# Mutating a minibinder against a Lawsonia protein

The target is a putative protein synthesis inhibitor from Lawsonia intracellularis.

Target sequence: MINAISAITPVRPIDPYPQNILTNECIYLCELPRDPSTNTIPETIEEQTQQVMKNIEASLAASGLGFHHVTKVSITLVNPSNYKLVKRIYDHFFLGYNPECRFHAASMLREHSQIEVEVVAVKTNDPM

Starting binder, 63 residues: PLRRRIPVRLPDGDVVIDFEGDVPVIVARDGRRVVRFRVYNLPDRRVFEVELDGVWYRAEVPN

The two are predicted to dock like this:
Amino acid sequence: MINAISAITPVRPIDPYPQNILTNECIYLCELPRDPSTNTIPETIEEQTQQVMKNIEASLAASGLGFHHVTKVSITLVNPSNYKLVKRIYDHFFLGYNPECRFHAASMLREHSQIEVEVVAVKTNDPM
Amino acid sequence: PLRRRIPVRLPDGDVVIDFEGDVPVIVARDGRRVVRFRVYNLPDRRVFEVELDGVWYRAEVPN
Repeated sequence: MINAISAITPVRPIDPYPQNILTNECIYLCELPRDPSTNTIPETIEEQTQQVMKNIEASLAASGLGFHHVTKVSITLVNPSNYKLVKRIYDHFFLGYNPECRFHAASMLREHSQIEVEVVAVKTNDPM
Repeated sequence: PLRRRIPVRLPDGDVVIDFEGDVPVIVARDGRRVVRFRVYNLPDRRVFEVELDGVWYRAEVPN
């Protein structure tokens, strides 16, 4: 039985919840393969996969995190036959780490992308 | 059966946190690319907080 209490009313920073009970600070990222220097999406799935992983890396670094903080990855492809190529490139970025990774298919993605990558990263070392 | 999808209500729409096992997953984000959130595990409940433009919003779920 779940009795969720959700409110639109904000909580203040340094809320009365004691900091010693904080279990995880987490970040969710969703990236498309847009090249930030040109504001364009590369043409091939190979280039898009490399670009989206670089975008994930940059967004993690902006939060003081790296790939070793990632606990879940979701990869959505327009063409599932690209799975092996995408997985090979993805594995180079996650070398030595093995977060849960799931692949999905979609009939289309935003901005005509062939790939979209979502990650959840966790700041604390406590396992969850 | 327990629900594993917890909405955190924000002024511009909900962020849904999903828990399959012990690992949090964000499921619906109203097109957001970056969501910072916190999870607190208390003896009797879990608490989720989600940040929007520097402001935190909370949902609590009994265990």

All structures and binding outcomes here are computer predictions, not measurements.

## Around the target's C26–E31 stretch

Q: Is a mutant with V25→E, D30→S and L52→H likely to gain or lose affinity?

A: Likely to gain. In the binder's third strand, V25 rests against target K72. Glutamate keeps that contact and adds a salt bridge, a plausible source of the gain, since positions 30 and 52 make no steady contact. This mutant becomes the template, the best design so far, on which new mutations are made and judged.

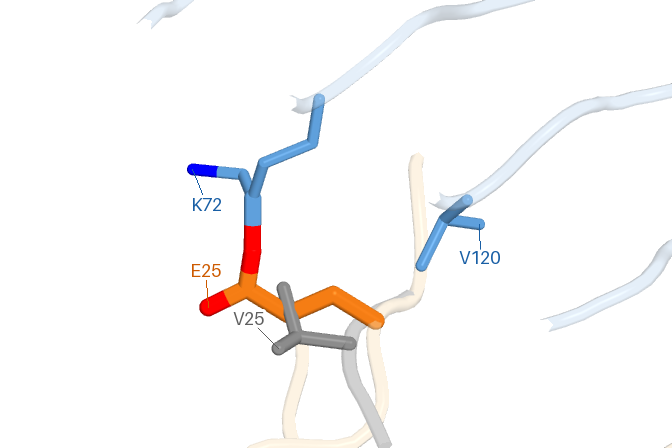
V25→E near target K72 and V120, with the old side chain gray, the new one orange and target residues blue. Throughout, dashed lines are the polar contacts of just the one model drawn; the text counts only contacts that most of the models share.

Q: Is binding gained or reduced with D22→E, F37→S and R58→V?

A: Greatly reduced, by prediction, and no reliable bound arrangement emerges. Binder F37, in the fourth strand, pairs its backbone with target C26 and packs against C26 and I27. Serine could not fill that hydrophobic space, which may matter more than the changes at D22 and R58, both only grazing the target.

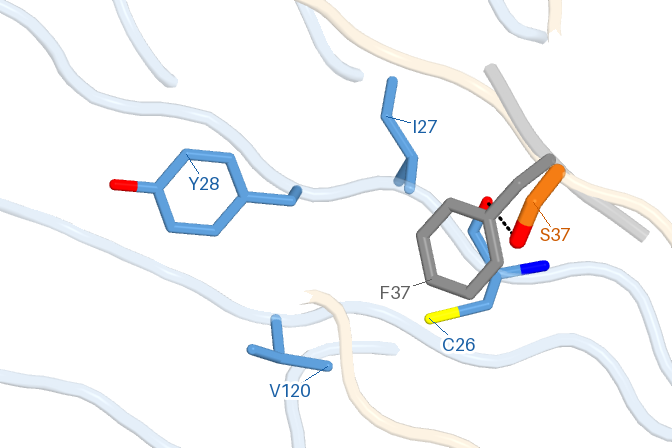
F37→S beside target C26, I27, Y28 and V120.

Q: What is the effect of I26→V, V35→Y and R58→L on binding?

A: Strongly negative, as modelled. Both new residues at 26 and 35 still lie against target Y28, but the binder shifts and its F37 loses target I27. Resizing two neighbours of one ring may disturb the fit. Leucine at 58 also gives up arginine's light touch on target V11.

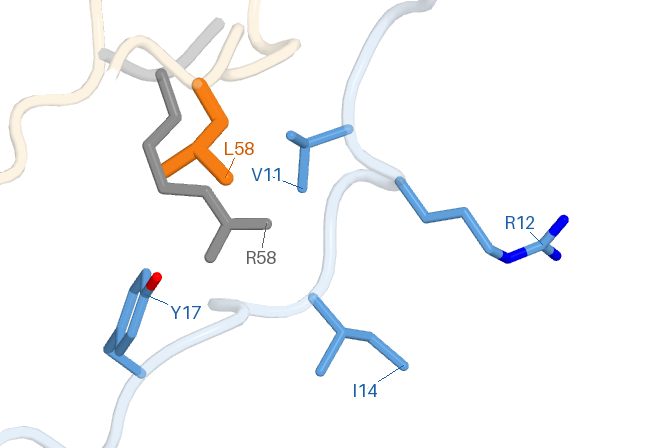
R58→L near target V11, R12, I14 and Y17.

Q: Suppose I26→M, R33→F and R36→V are introduced. What happens to binding?

A: It would probably weaken sharply, with no dependable placement on the target. The binder's loop residue R33 pairs its backbone with target C30, forms a salt bridge with E31 and hydrogen-bonds to S59. Phenylalanine can supply neither side-chain bond. Binder I26 and R36, which lean on target Y28 and I27, change too, so the blame cannot be assigned.

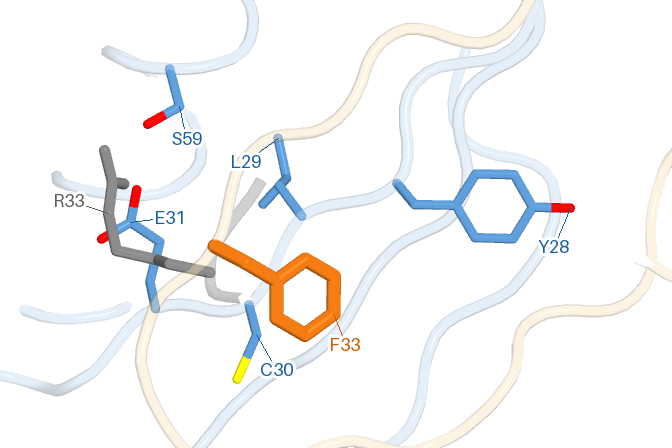
R33→F among target Y28, L29, C30, E31 and S59.

Q: Would P24→A, R32→I and E49→G raise or lower affinity?

A: Lower it greatly, the prediction says. Binder loop positions 24 and 32 only brush the target before and after, and 49 has no steady contact. Yet the binder moves, and its F37 leaves target I27. Losing a rigid proline and putting glycine in a strand might loosen the fold.

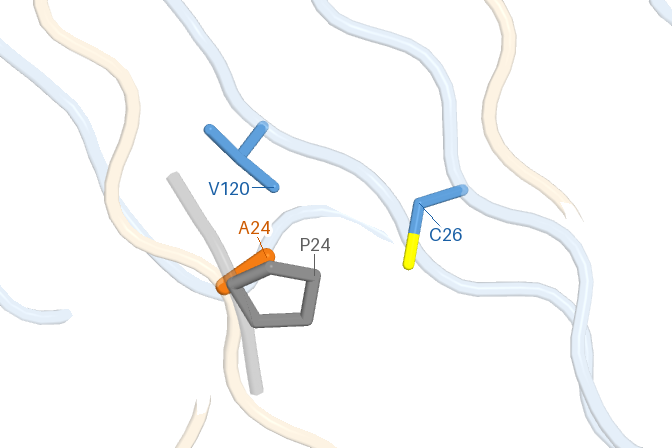
P24→A near target C26 and V120.

Q: Is binding gained or reduced with I26→L, R33→A and E49→K?

A: The modelled binding is much reduced, and no convincing complex forms. Alanine at binder position 33 cannot reach target E31, while leucine reshapes the side chain that meets target Y28. Either could be costly, as could the charge reversal at 49, although that position has no steady partner.

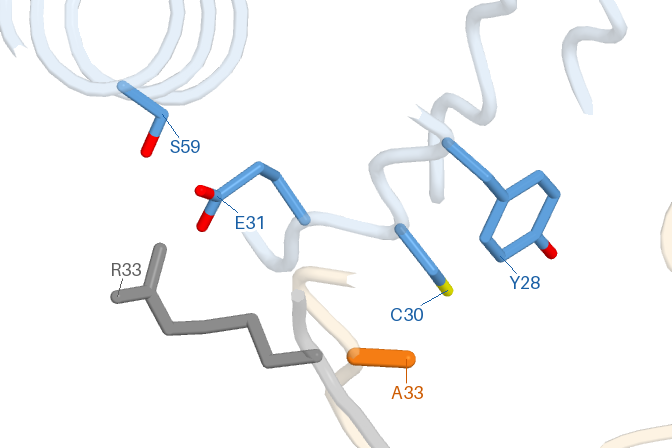
R33→A near target Y28, C30, E31 and S59.

## The binder's outer strands and loops

Q: What effect do P1→S, I6→V and E20→S have?

A: Positive, by prediction. None of these binder positions holds a steady contact in either design, so local contacts do not explain it. Elsewhere, binder R29 now packs against and hydrogen-bonds to target Y28, and binder R38 gains a salt bridge with target E25. This mutant is the new template.

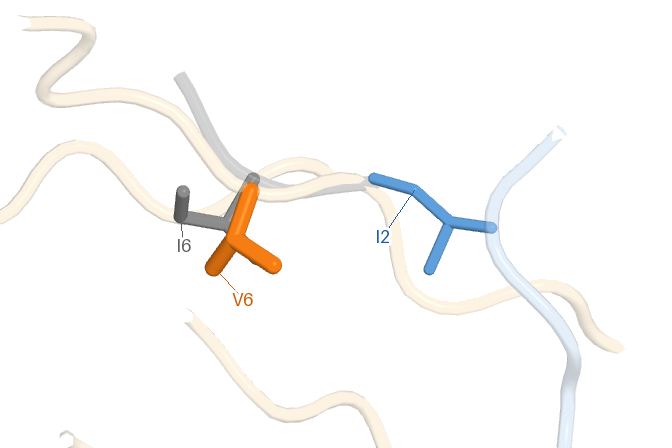
I6→V near target I2, with the old binder overlaid on the new pose.

Q: Suppose the binder takes P7→V and Y57→K. What happens?

A: Probably little change in binding. Neither position, in the first and sixth strands, steadily engages the target here. The binder resettles, its R36 gaining a hydrogen bond to target S63 while its F37 loses target I27, so that loss is not always costly. The template stays.

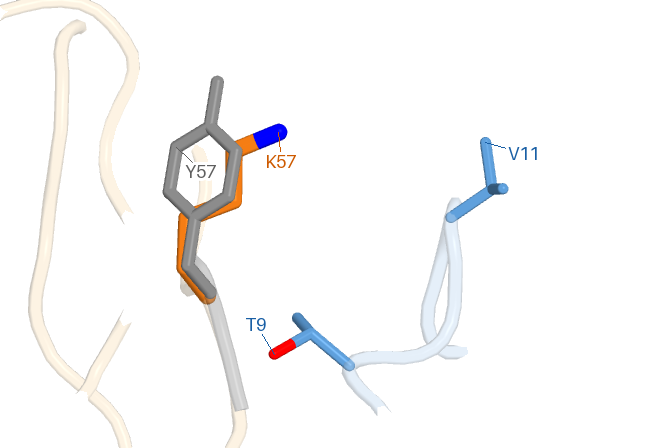
Y57→K near target T9 and V11, with the old binder overlaid on the new pose.

Q: Is affinity likely to rise or fall with V23→Y and R29→N?

A: Likely to rise. Binder V23, in a loop, touches target T71 and K72. The larger tyrosine keeps T71, reaches V122, N125, D126 and P127, and hydrogen-bonds to the N125 backbone. Binder F19 and D22 also pick up target M128.

Asparagine at 29 preserves the hydrogen bond to target Y28 and, though it packs less, removes a positive charge near target R110. Either mutation may help, and both pass into the new template.

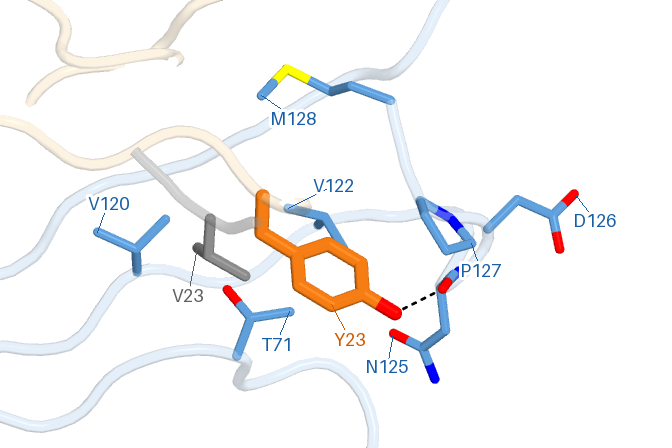
V23→Y among target T71, V122, N125, D126, P127 and M128.

## Along the paired strands

Q: Is binding gained or reduced with N29→R and V39→W?

A: Heavily reduced, in the prediction. Tryptophan keeps the backbone pairing of binder position 39 with target N24 and adds contacts there, but the binder shifts, losing bonds to target S6 and packing on M128. The bulky ring may be hard to accommodate, and arginine restores a charge that previously sat near target R110.

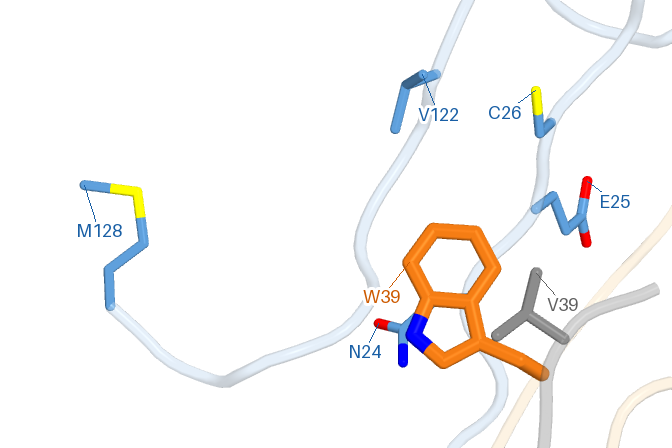
V39→W near target N24, E25, C26, V122 and M128.

Q: What do I26→A, R33→I and V39→I do to binding?

A: The computed effect is strongly negative, with no trustworthy pose. Alanine offers target Y28 little surface, and isoleucine at 33 cannot bridge to target E31. Any relief from removing a charge near target R34 and R110 seems insufficient. Binder R33 has only changed alongside I26, so its own share is uncertain.

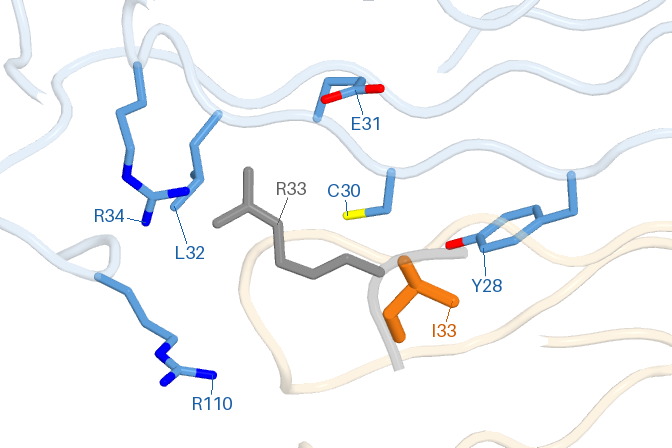
R33→I near target C30, E31, R34 and R110.

Q: Suppose V8→D and F37→W are made. What happens to binding?

A: It would probably weaken a great deal. Tryptophan keeps phenylalanine's contacts and extends to target Y28 and V120, yet the binder is displaced. More contact need not mean a better fit. Aspartate also drops binder V8's faint contact with target S6, and is a poor strand former.

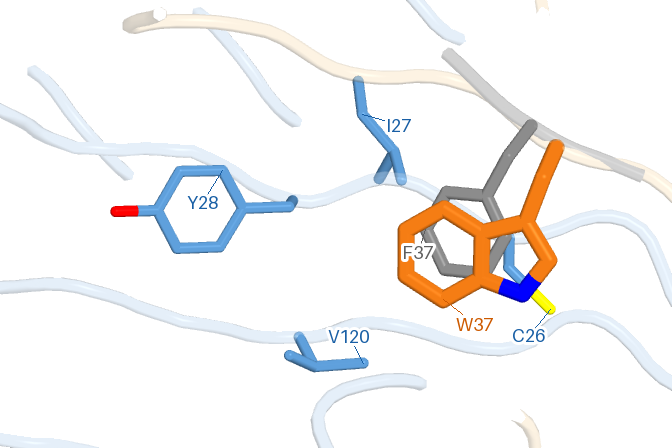
F37→W against target C26, I27, Y28 and V120.

Q: Is the R38→K, R46→Q mutant likely to gain or lose affinity?

A: Likely to lose. Lysine at binder position 38 still lies against target E25 but forms no salt bridge, perhaps because it lacks arginine's reach and forked tip. Glutamine at 46 loses a slight touch on target M128, and binder F19 and D22 let go of that residue too.

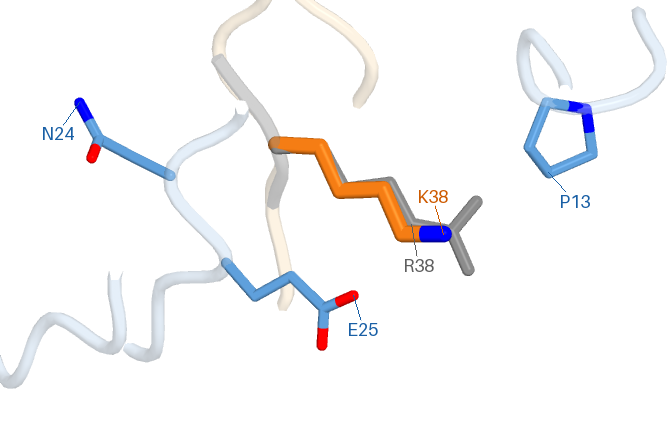
R38→K near target P13, N24 and E25.

Q: Is binding gained or reduced with L10→V, F19→W and V34→T?

A: Neither; it is predicted to stay about level. Threonine, shaped much like valine, keeps binder position 34 against target I27 and L29. Position 10 still only skims target I8. Tryptophan at 19 leaves target M128, and the bonds from binder P7 and R9 to target S6 vanish, so these contacts appear dispensable. The template is kept.

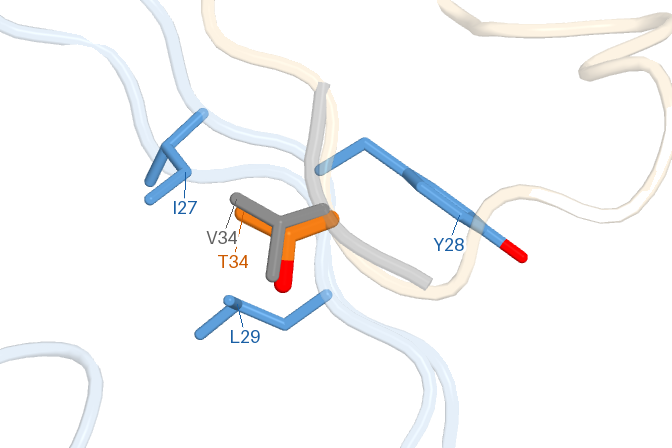
V34→T beside target I27, Y28 and L29.

Q: What is the effect of P24→W, N29→M and A59→L?

A: Strongly negative, as computed. Binder position 24 trades target M128 for K72 and V120, and position 59 moves from target S6 to I8. Methionine at 29 loses the hydrogen bond to target Y28. That loss could contribute, as could giving up the loop proline.

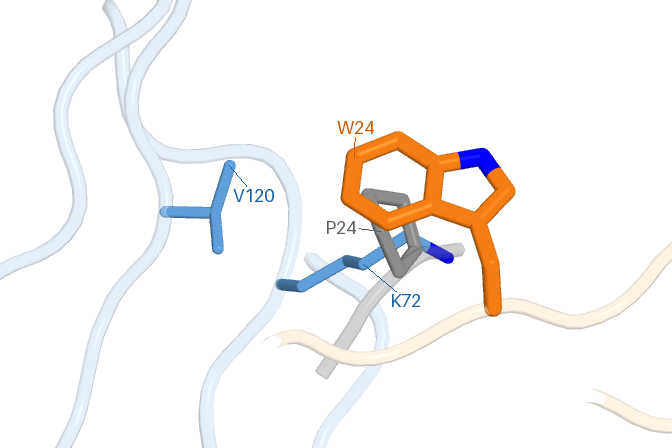
P24→W near target K72 and V120, with the old binder overlaid on the new pose.

Q: Suppose S1→P, I26→P and F37→M are introduced. How does binding respond?

A: It would probably weaken. Methionine at 37 holds target C26 but not I27, and the binder shifts. Proline at 26 still meets target Y28, though it lacks the backbone NH that strands use for pairing. Position 1 has no steady contact either way.

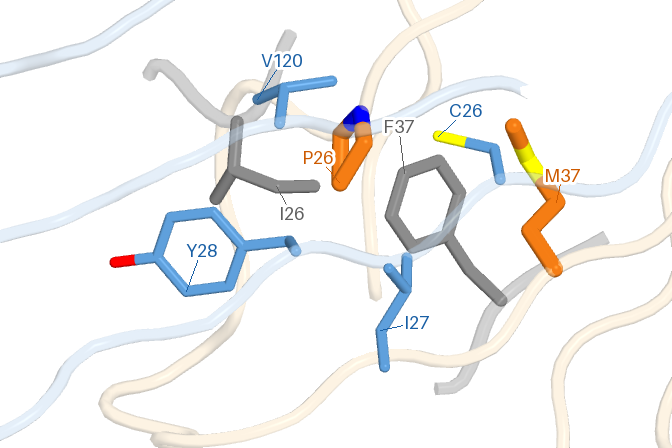
F37→M and I26→P near target C26, I27, Y28 and V120.

## The target's N-terminal segment

Q: Would I26→M, R58→L and A59→S gain or lose affinity?

A: A large loss is expected. In this template, binder R58 pairs its backbone with target A7, packs against V11 and I14, and hydrogen-bonds to the R12 backbone. Leucine, shorter and nonpolar, merely grazes V11. Serine at 59 loses target S6, while methionine at 26 stays on target Y28. Position 58 is a plausible cause, but is not tested alone.

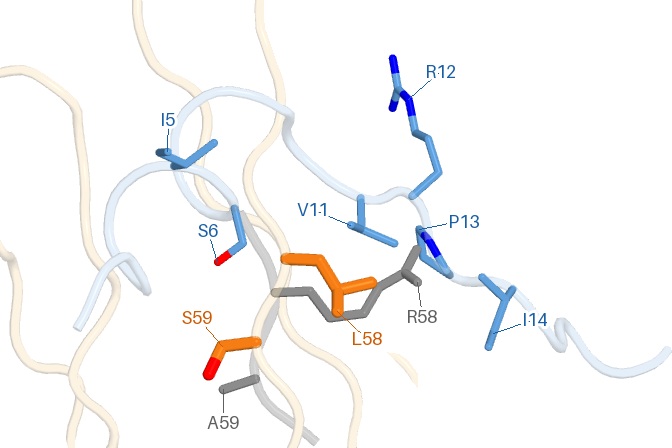
R58→L and A59→S near target I5, S6, V11, R12, P13 and I14.

Q: Is binding gained or reduced with R9→N, F19→I and E60→Q?

A: Sharply reduced, by prediction. Asparagine at 9 adds a hydrogen bond to target S6, but binder position 60 loses its backbone pairing with target I5. Isoleucine at 19 leaves target M128, and binder Y23 loses N125. Since the F19→W mutant sheds M128 without penalty, the other losses may matter more.

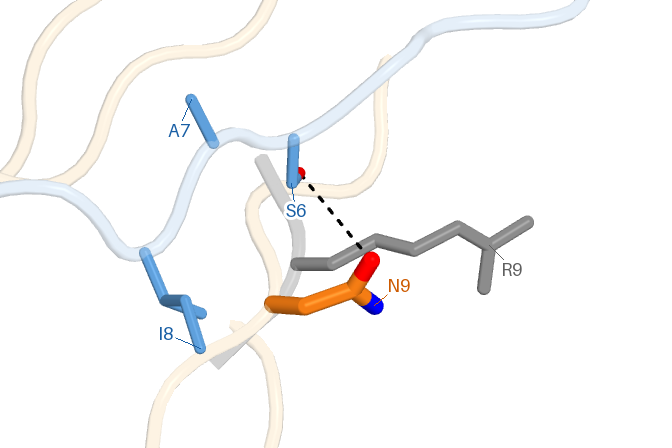
R9→N near target S6, A7 and I8.

## What the target wants from a binder

The best design carries V25→E, D30→S, L52→H, P1→S, I6→V, E20→S, V23→Y and R29→N, and is predicted to bind far better than the starting one.

Best sequence: SLRRRVPVRLPDGDVVIDFSGDYPEIVANSGRRVVRFRVYNLPDRRVFEVEHDGVWYRAEVPN

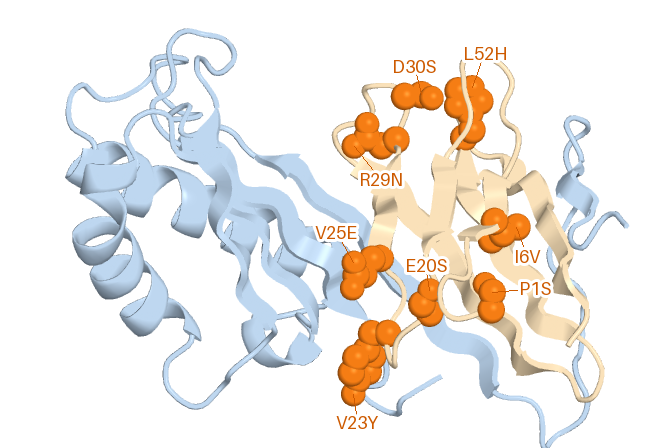
The whole complex, with the target pale blue, the binder pale orange and side chains that differ from the start as orange spheres.

The predictions favor two stretches of backbone pairing. Binder residues 33–41 run along target L22–C30, and binder W56, R58 and E60 pair with target V11, A7 and I5. Mutations always come in groups, so the side-chain preferences are inferences.

At the centre, the predictions favor keeping binder I26 and V35 against target Y28, and F37 against C26 and I27. Every mutant that alters I26 or F37 fares worse, whether the replacement is larger or smaller. Position 34 accepts valine or threonine.

Around this core, they favor complementary charges: binder E25 for target K72, R33 for target E31 and R38 for target E25. They also favor arginine at 58 to reach target V11–I14, tyrosine at 23 to reach V122 and N125–P127, and neutral, polar asparagine at 29 beside Y28.

The predictions discourage hydrophobic replacements for binder R33 or R58, loss of P24, and tryptophan at 37 or 39, where the added contacts come with a displaced binder and weaker modelled binding.